User: The target is the YrhA family protein from Bacteroidota, and the binder is a nanobody. Both chains are numbered sequentially.
Target: METIKSLIEKIKDQNLKYGDEIQLPAVSFDLEKLKSLFIQLFKFEIPTTFVKILEITNGIDNNGTVLYATMRALINGYEDRYIDGIFEANEEWHTNAYFAEYIFYADSEQYLFVQNIQSKLFSFHPRDNFETNLFSTTNEELFFQIILECALGEDIENKYA
Starting nanobody, the first reference: QVKLEESGGGLVQAGGSLRLSCAASGSTSNIVLMGWFRQAPGKEREFVADIIVGPDLTYYADSVKGRFTIYRDNYKNTVYLQMNSLKPEDTAVYYCNAYTRIGFKRYWGQGTQVTVSS

Predicted complex (target, then binder):
């Protein structure tokens, strides 16, 4: 978590340069509902790292990378821009049956960040060529670290693929 | 597919009580959450209460906490909304809804009118 917290602080610093703030922390009520509904939907526990990030910032939208929130939330400082909640985002992704075996945690213009429901393996893929698996891991902290690095504008494909 | 049928709406005096029912049919074993939204004329549909099927954990909008109780009858695949201490501002069409496990799909009922007179 020290690396995760450091990366979030860098995202916060980038936002401050443009007069923006990161999202407020998710409230405990919403986190409890998130954890409970996740286990009912997928039959395993939500990644602890995801919950810990949401305890600091309820979603991220930075440099075109979106990490989903507990529920659809207005972006801090805006009147008409939102971050989708994880369940709302997955409702949309699952309209394509090909994606129904994955849980989506984040997306960007270039990449999709998912977990396979059966194997529980985390991976990221090109947005326009999902059958290509660029990187896979069982390490949830590394997976969320990669999402945050992508949000900072790092070349994650060169770093990990 | 899941089909939801609401009942129990009607006209009631302020301070009174009403119980809404929502019966689910079809692929009900896939339902993981059932609940209620409401929509007053000229307003957006708003969350009222829901229950996570299995642990039967309940959640309420602040405007209804302490007055409304959501509960479930597993035997009949039915969710209930007990509405006590009703106020004119509770007047709305109440919609039952359910989430299903696979496909992550939300289903809605046709709605039932609740009217609270002063």
């Amino acid at each position: 978590m020290e690396t995760i917290k450091s990366l979030i602080e860098k995202i916060k610093d980038q936002n401050l340069k443009y007069g923006d703030e990161i999202q407020l922390p998710a409230v405990s009520f919403d986190l409890e509902k998130l954890k409970s509904l996740f286990i009912q939907l997928f039959k395993f526990e939500i990644p602890t790292t995801f919950v810990k990030i949401l305890e600091i910032t309820n979603g991220i939208d930075n440099n075109g990378t979106v990490l989903y929130a507990t529920m659809r939330a207005l972006i801090n400082g805006y009147e008409d821009r939102y971050i989708d909640g994880i369940f709302e985002a997955n409702e949309e992704w699952h309209t394509n049956a090909y994606f129904a075996e994955y849980i989506f945690y984040a997306d960007s213009e270039q990449y999709l960040f998912v977990q396979n429901i059966q194997s529980k393996l985390f991976s990221f893929h090109p947005r326009d060529n999902f059958e290509t698996n660029l990187f896979s891991t069982t390490n949830e902290e590394l997976f969320f670290q990669i999402i945050l690095e992508c949000a900072l504008g790092e070349d994650i494909e060169n770093k990990y693929a | 597919q899941v089909k939801l049928e609401e009942s129990g709406g009607g006209l009631v005096q302020a301070g009174g009580s009403l119980r809404l029912s929502c019966a689910a049919s079809g692929s009900t074993s896939n339902i993981v959450l059932m609940g209620w939204f409401r929509q007053a004329p000229g307003k957006e549909r708003e969350f009222v209460a829901d229950i996570i099927v299995g642990p039967d954990l309940t959640y309420y909008a602040d405007s209804v906490k302490g007055r409304f109780t959501i509960y479930r009858d597993n035997y009949k695949n039915t969710v209930y909304l007990q509405m006590n201490s009703l106020k004119p501002e509770d007047t709305a069409v109440y919609y039952c809804n359910a989430y299903t496990r696979i496909g992550f799909k939300r289903y809605w009922g046709q709605g039932t009118q609740v009217t609270v007179s002063s």
Every structure here, and every effect of a sequence change, is inferred by computational structure prediction; nothing has been measured. The first design is Y59R/F104I. In the reference, Y59, in the second binding loop (CDR2), packs against the target's F29 and K33. F104, in the third (CDR3), packs against the target's L41, F87, N90 and E91. Does predicted binding survive Y59R/F104I intact?

Model: No, it is predicted to weaken greatly, so the reference stays as it is. The model no longer places the nanobody with confidence, which leaves no new contacts to read. One likely problem is charge: R59 would bring a positive side chain towards the target's K33, which is also positive. The two replacements came together, so neither can be blamed alone.

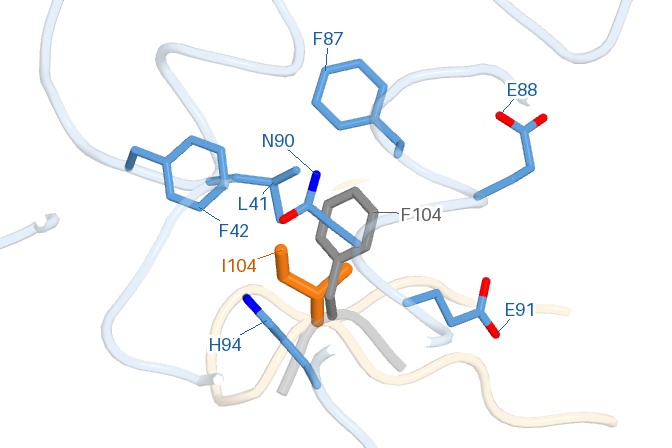
F104I in close-up, with the old side chain gray, the new one orange and the target's residues, including L41, F87, N90 and E91, blue. Only one of the repeated predictions is pictured each time, with dashes for its possible hydrogen bonds; the text counts only contacts that most of the models share.

User: Next is F104L alone, at the same CDR3 position, where F104 covers the target's L41, F87, N90 and E91. What's the predicted binding outcome of F104L?

Model: No meaningful shift, and the reference is kept. L104 still packs on the target's L41 and N90, gives up F87 and E91, and picks up H94. Leucine is smaller than phenylalanine but still greasy, which probably explains why the exchange comes out even.

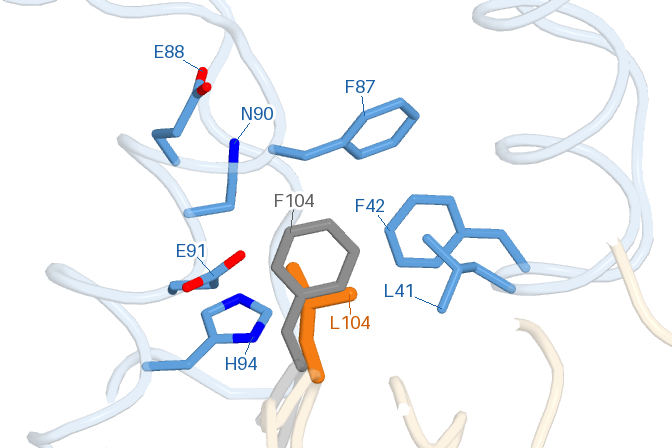
F104L in close-up, beside the target's L41, F87, N90, E91 and H94.

User: Now Y59N/F104G. Again Y59 sits on the target's F29 and K33, and F104 on its L41, F87, N90 and E91. Categorise Y59N/F104G by predicted effect: affinity-enhancing, affinity-reducing or affinity-neutral?

Model: Affinity-reducing, by a large predicted margin. The reference doesn't change. The complex loses its well-defined predicted arrangement. Both aromatic rings are gone, one replaced by a small polar side chain and the other by none at all, so a loss of greasy contact is the probable reason. The pair doesn't show which loss matters more.

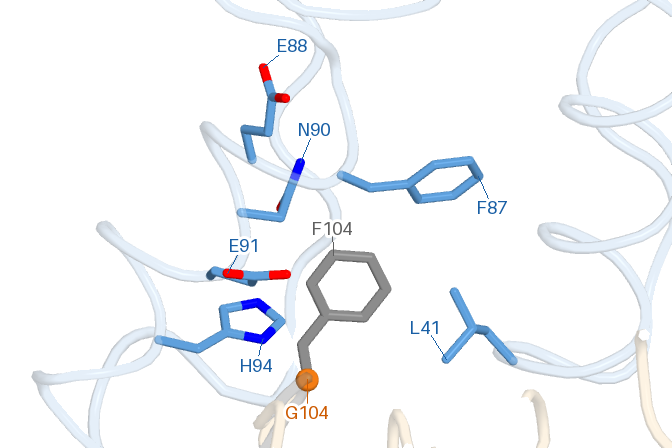
F104G in close-up, laid onto the reference's pose, near the target's L41, F87, N90 and E91.

User: V32T/Y59W reaches into the first binding loop (CDR1), where V32 packs on the target's L37, Q40 and L41. Y59 has its usual contacts with the target's F29 and K33. Briefly: V32T/Y59W and predicted binding?

Model: Impairs it, severely, and the design is set aside. There is again no reliable placement to inspect. Threonine is close to valine in size but more polar, so it may suit the target's greasy L37 and L41 less well. That is only a suspicion, since Y59W changed at the same time.

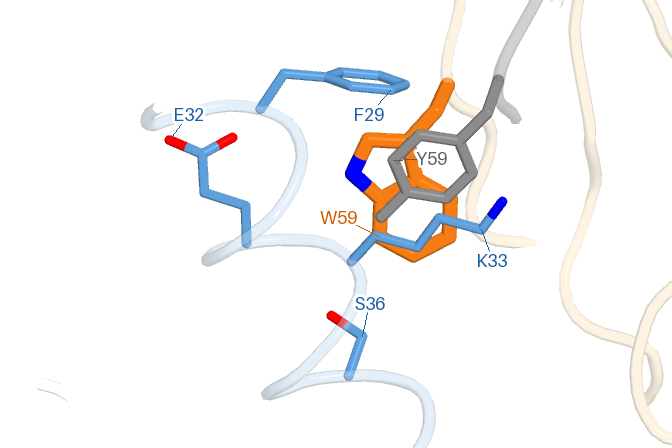
Y59W in close-up, near the target's F29, E32, K33 and S36.

User: L57K/R106Y changes two residues at the margins. L57, in CDR2, just grazes the target's S36, and R106, in CDR3, just grazes its E91. What's the verdict on L57K/R106Y?

Model: Unfavourable, with much weaker predicted binding. The reference holds. The model can't settle on a pose, and contacts this slight don't explain so large a fall. R106Y does remove a positive charge near the target's negative E91, which may contribute, but the design can't separate that from L57K.

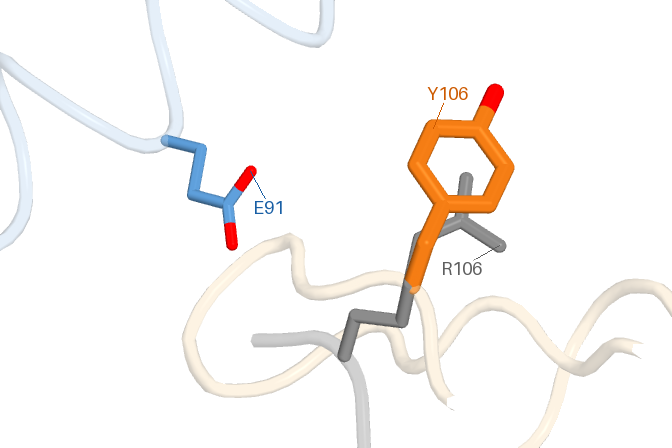
R106Y in close-up, near the target's E91.

User: G103R/F104P alters two neighbours in CDR3. G103 only brushes the target's H94, while F104 packs on its L41, F87, N90 and E91. Does predicted binding survive G103R/F104P intact?

Model: No, it weakens greatly in the prediction, and the reference is unchanged. No trustworthy interface remains. Arginine is far bulkier than glycine, and proline is rigid, so the loop may no longer take the shape it had. Which of the two does the harm is unresolved.

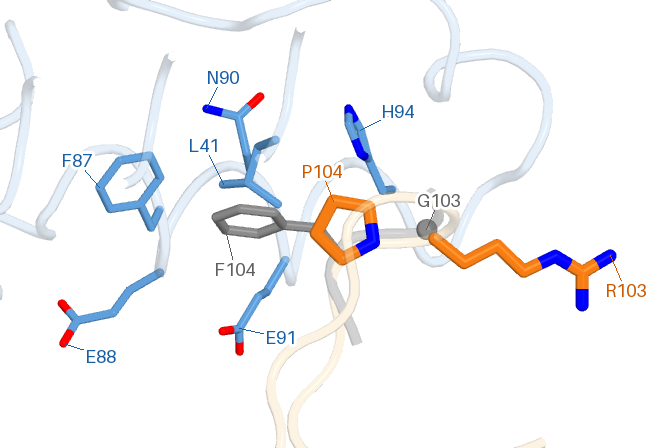
G103R and F104P in close-up, laid onto the reference's pose, near the target's L41, F87, E91 and H94.

User: Y59L/T100E takes Y59 off the target's F29 and K33, and replaces T100, a CDR3 residue that lightly touches the target's L41. What's the predicted binding outcome of Y59L/T100E?

Model: A large reduction, so the reference carries on. The binding pose becomes uncertain. Leucine is greasy but has no aromatic ring to set against the target's F29, and glutamate brings a charge close to greasy L41. Either could be the cause, or both.

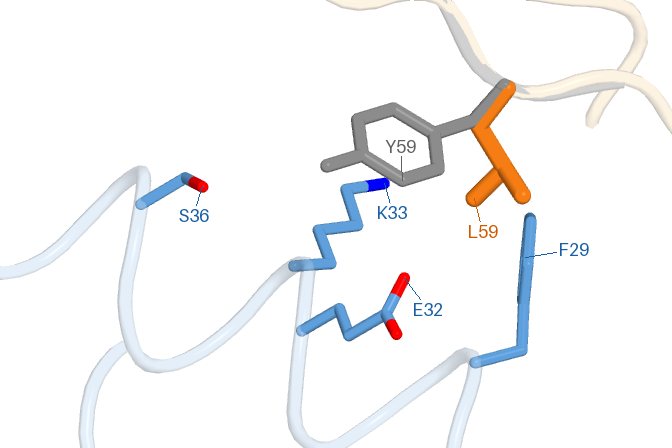
Y59L in close-up, laid onto the reference's pose, near the target's F29, E32, K33 and S36.

User: In Y99H/F104S, both residues are in CDR3. Y99 packs on the target's L37, and F104 on its L41, F87, N90 and E91. Categorise Y99H/F104S by predicted effect: affinity-enhancing, affinity-reducing or affinity-neutral?

Model: Affinity-reducing, and strongly so in the prediction. It isn't adopted. The model offers no dependable pose. Serine is small and polar, a poor substitute for a large ring among the target's L41 and F87, though Y99H may share the blame.

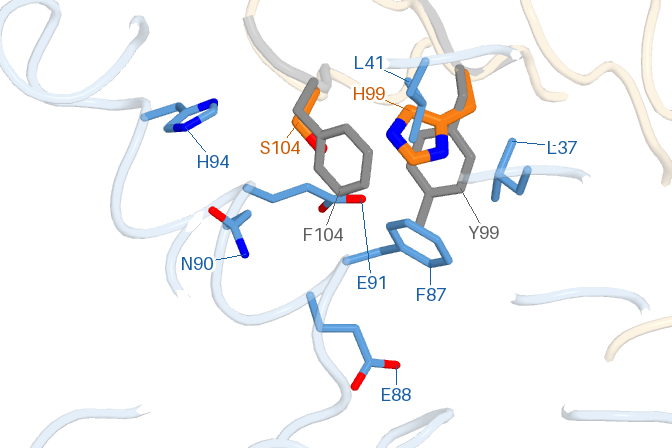
Y99H and F104S in close-up, laid onto the reference's pose, near the target's L37, L41, F87 and E91.

User: I52L is a single replacement in CDR2. I52 packs on the target's S36, L37 and Q40. Briefly: I52L and predicted binding?

Model: Impairs it, clearly though less drastically than most of the pairs so far. I52 stays in the reference. The new pose is not confident, so the contacts can't explain the result. Both side chains are greasy and equal in size, which leaves shape as the likeliest difference: isoleucine branches closer to the backbone.

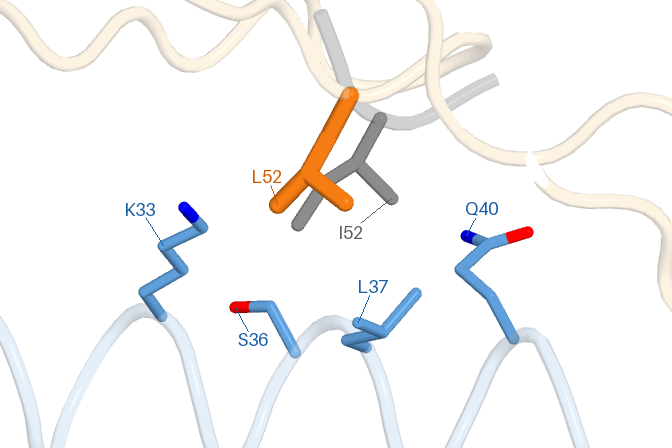
I52L in close-up, near the target's K33, S36, L37 and Q40.

User: L33K/Y99K puts lysines at one CDR1 and one CDR3 position. L33 and Y99 both pack on the target's L37. What's the verdict on L33K/Y99K?

Model: Unfavourable, with far weaker binding predicted, and the reference remains. The predicted complex is no longer well defined. Replacing two side chains that cover greasy L37 with charged ones probably costs favourable contact, but the design doesn't show how the cost divides between them.

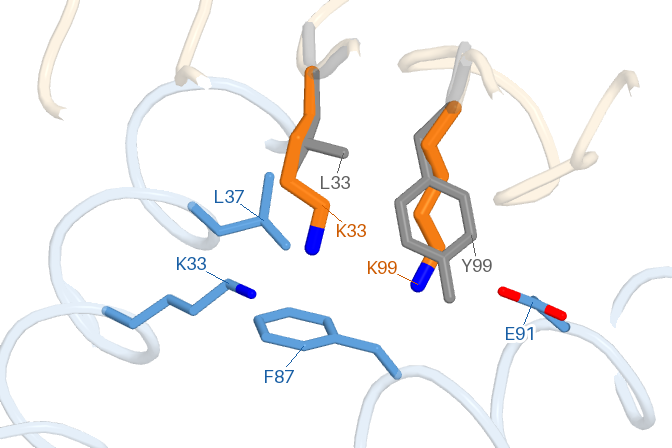
L33K and Y99K in close-up, laid onto the reference's pose, near the target's K33, L37, F87 and E91.

User: D50E/L57G stays within CDR2. D50 forms a salt bridge with the target's K33, and L57 skims its S36. Does predicted binding survive D50E/L57G intact?

Model: No, it weakens greatly by prediction. D50 and L57 are both retained. No confident arrangement is left. Glutamate keeps the negative charge, so lost charge isn't the explanation; its extra length may fit less well opposite K33. Glycine at 57 could equally be at fault.

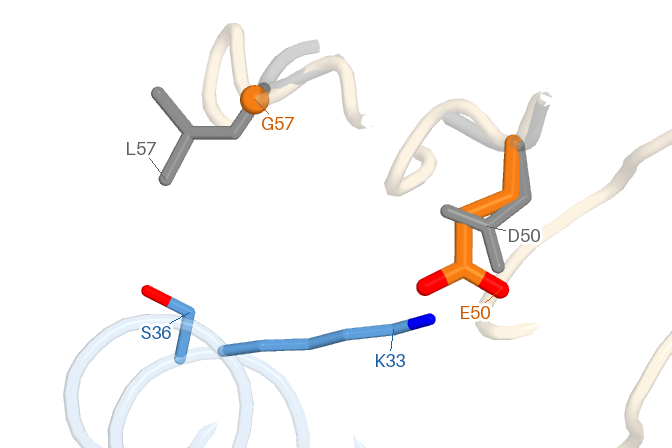
D50E and L57G in close-up, laid onto the reference's pose, near the target's K33 and S36.

User: P55S/R101S pairs a CDR2 change with a CDR3 one. P55 packs on the target's Q40. R101 packs on its L41 and K43, although R101 and K43 are both positive. What's the predicted binding outcome of P55S/R101S?

Model: A reduction, plain but not among the largest, and the reference stands. S55 gains a hydrogen bond to the target's S36, while S101 keeps only faint contact with Q40 and L41. Serine is much shorter than arginine, so lost reach at 101 probably outweighs the new bond, though the pairing leaves some doubt.

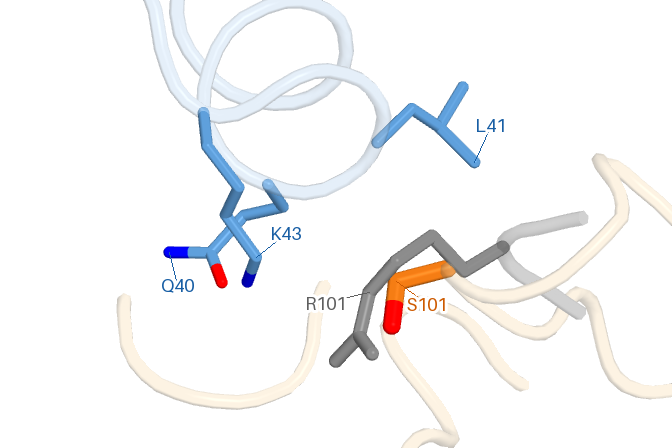
R101S in close-up, near the target's Q40, L41 and K43.

User: Y59W/F104V returns to two familiar positions: Y59 on the target's F29 and K33, and F104 on its L41, F87, N90 and E91. Categorise Y59W/F104V by predicted effect: affinity-enhancing, affinity-reducing or affinity-neutral?

Model: Affinity-enhancing, by prediction, and this design becomes the new reference. W59 packs on the target's F29, E32 and K33, and its side chain hydrogen-bonds to the backbone of F29. V104 packs on L41, F42, N90 and E91, with its own backbone bonding to H94. Tryptophan's larger aromatic surface is a plausible source of the gain, but F104V came with it and may deserve part or all of the credit.

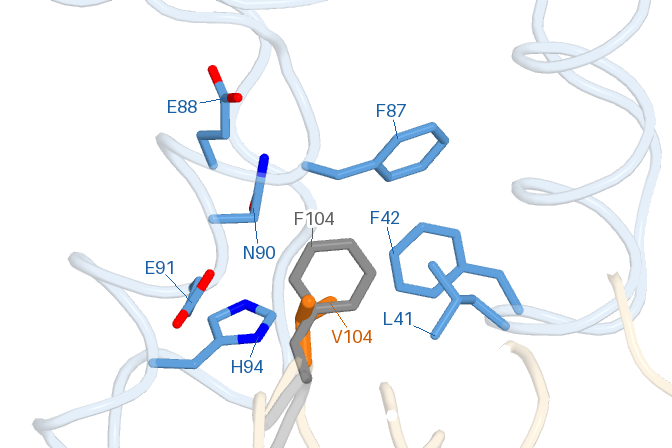
F104V in close-up, near the target's L41, F42, F87, N90, E91 and H94.

User: On that reference comes L57E, alone. L57 lightly touches the target's E32 and S36. Briefly: L57E and predicted binding?

Model: Improves it, so E57 is carried forward. E57 now hydrogen-bonds to the target's S36. Two other bonds disappear, from W59 to the backbone of F29 and from Y99 to E91, yet the prediction still favors the change. A polar side chain probably suits S36 better than a greasy one that hardly touched it.

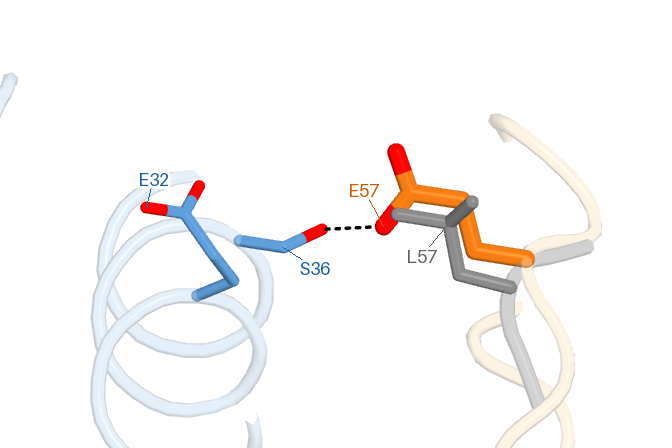
L57E in close-up, near the target's E32 and S36.

User: Y99R/T100S is next. In the current reference, Y99 has only light contact with the target's L37, F87, E88 and E91, and T100 with its L41. What's the verdict on Y99R/T100S?

Model: Favourable: predicted binding improves, and both replacements join the reference. R99 forms a salt bridge with the target's E91 and packs on L41, while S100 touches L41 as lightly as T100 did. Nearby, R101 gains a hydrogen bond to the backbone of Q40, and V104 gains packing on F87 but loses its contacts with H94. The pairing of opposite charges at R99 and E91 is the likeliest reason, though T100S isn't tested separately.

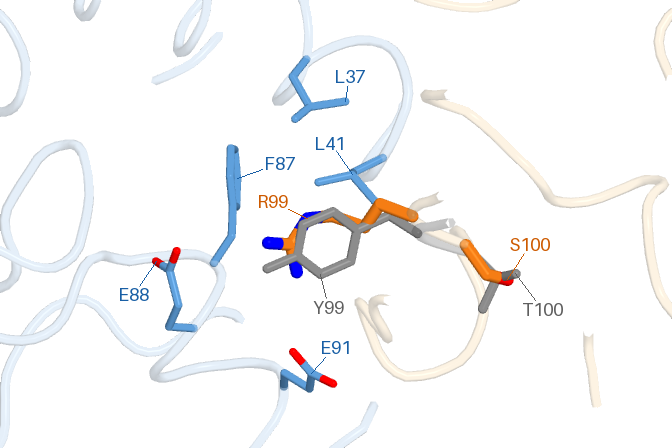
Y99R and T100S in close-up, near the target's L37, L41, F87, E88 and E91.

User: R101K swaps one positive side chain for another in CDR3. R101 now hydrogen-bonds to the backbone of the target's Q40 and packs on L41 and K43, still with like charges close together at K43. Does predicted binding survive R101K intact?

Model: No, it is predicted to weaken, by a plain margin, and R101 stays. K101 packs only on the target's L41. I52 gains contact with Q40, but R99 loses its packing on L41. Since the charge is unchanged, the lost hydrogen bond to Q40 is the likelier reason.

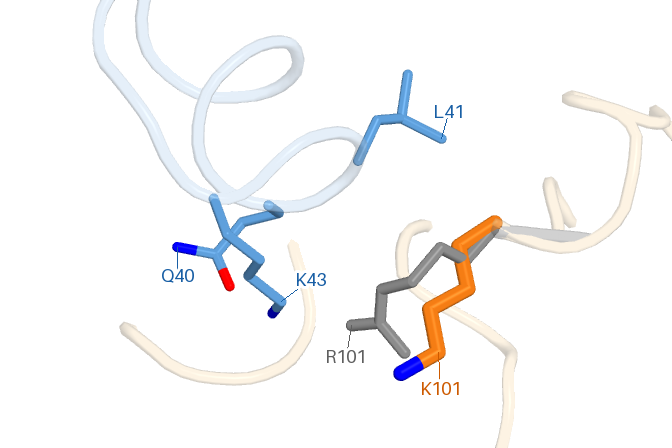
R101K in close-up, near the target's Q40, L41 and K43.

User: Which design is the best overall, then?

Model: The one carrying Y59W, F104V, L57E, Y99R and T100S. Its predicted binding is far better than the starting nanobody's, and its interface is modelled with confidence.
Best design: QVKLEESGGGLVQAGGSLRLSCAASGSTSNIVLMGWFRQAPGKEREFVADIIVGPDETWYADSVKGRFTIYRDNYKNTVYLQMNSLKPEDTAVYYCNARSRIGVKRYWGQGTQVTVSS

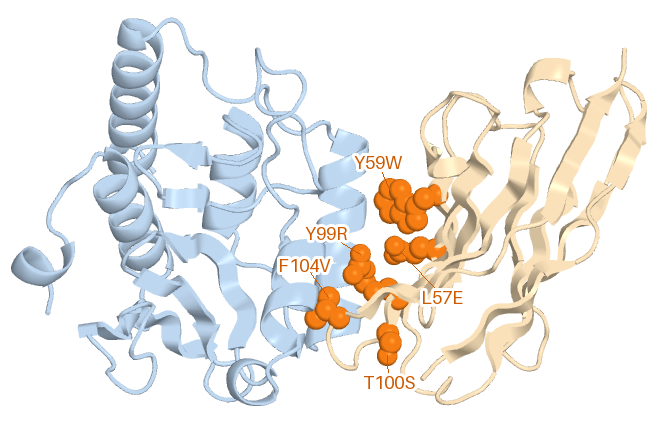
The whole complex, target pale blue and nanobody pale orange, with the side chains that differ from the start shown as orange spheres.

User: What does this target want from a binder?

Model: The predictions favor greasy side chains over the target's greasy helical surface. V32 and L33 cover L37, with V32 also reaching L41, and I52 packs on S36 and L37. Keep I52 in particular, since even leucine is predicted to be worse there. Polar or charged replacements at 32 and 33 appear only in failed pairs, so the case against them is suggestive.

Position 104 needs a modest greasy side chain against L41, F42 and F87. Valine is in the best design and leucine matches phenylalanine, while glycine, proline and serine look risky. Isoleucine failed only alongside Y59R, so it remains open.

At 59, a large aromatic suits F29 and K33. Tryptophan is in the best design, though it also appears in a failed pair with V32T. Arginine, asparagine and leucine all fail there in company.

The remaining positions depend on matching charge and polarity. D50 pairs with K33, and the longer glutamate is doubtful. E57 suits S36, and R99 suits E91. R101 should stay arginine: lysine alone is predicted to be worse, and serine fares badly in a pair. P55, against Q40, and R106, whose backbone bonds to E91, are also best left alone, though each was tested only in a pair.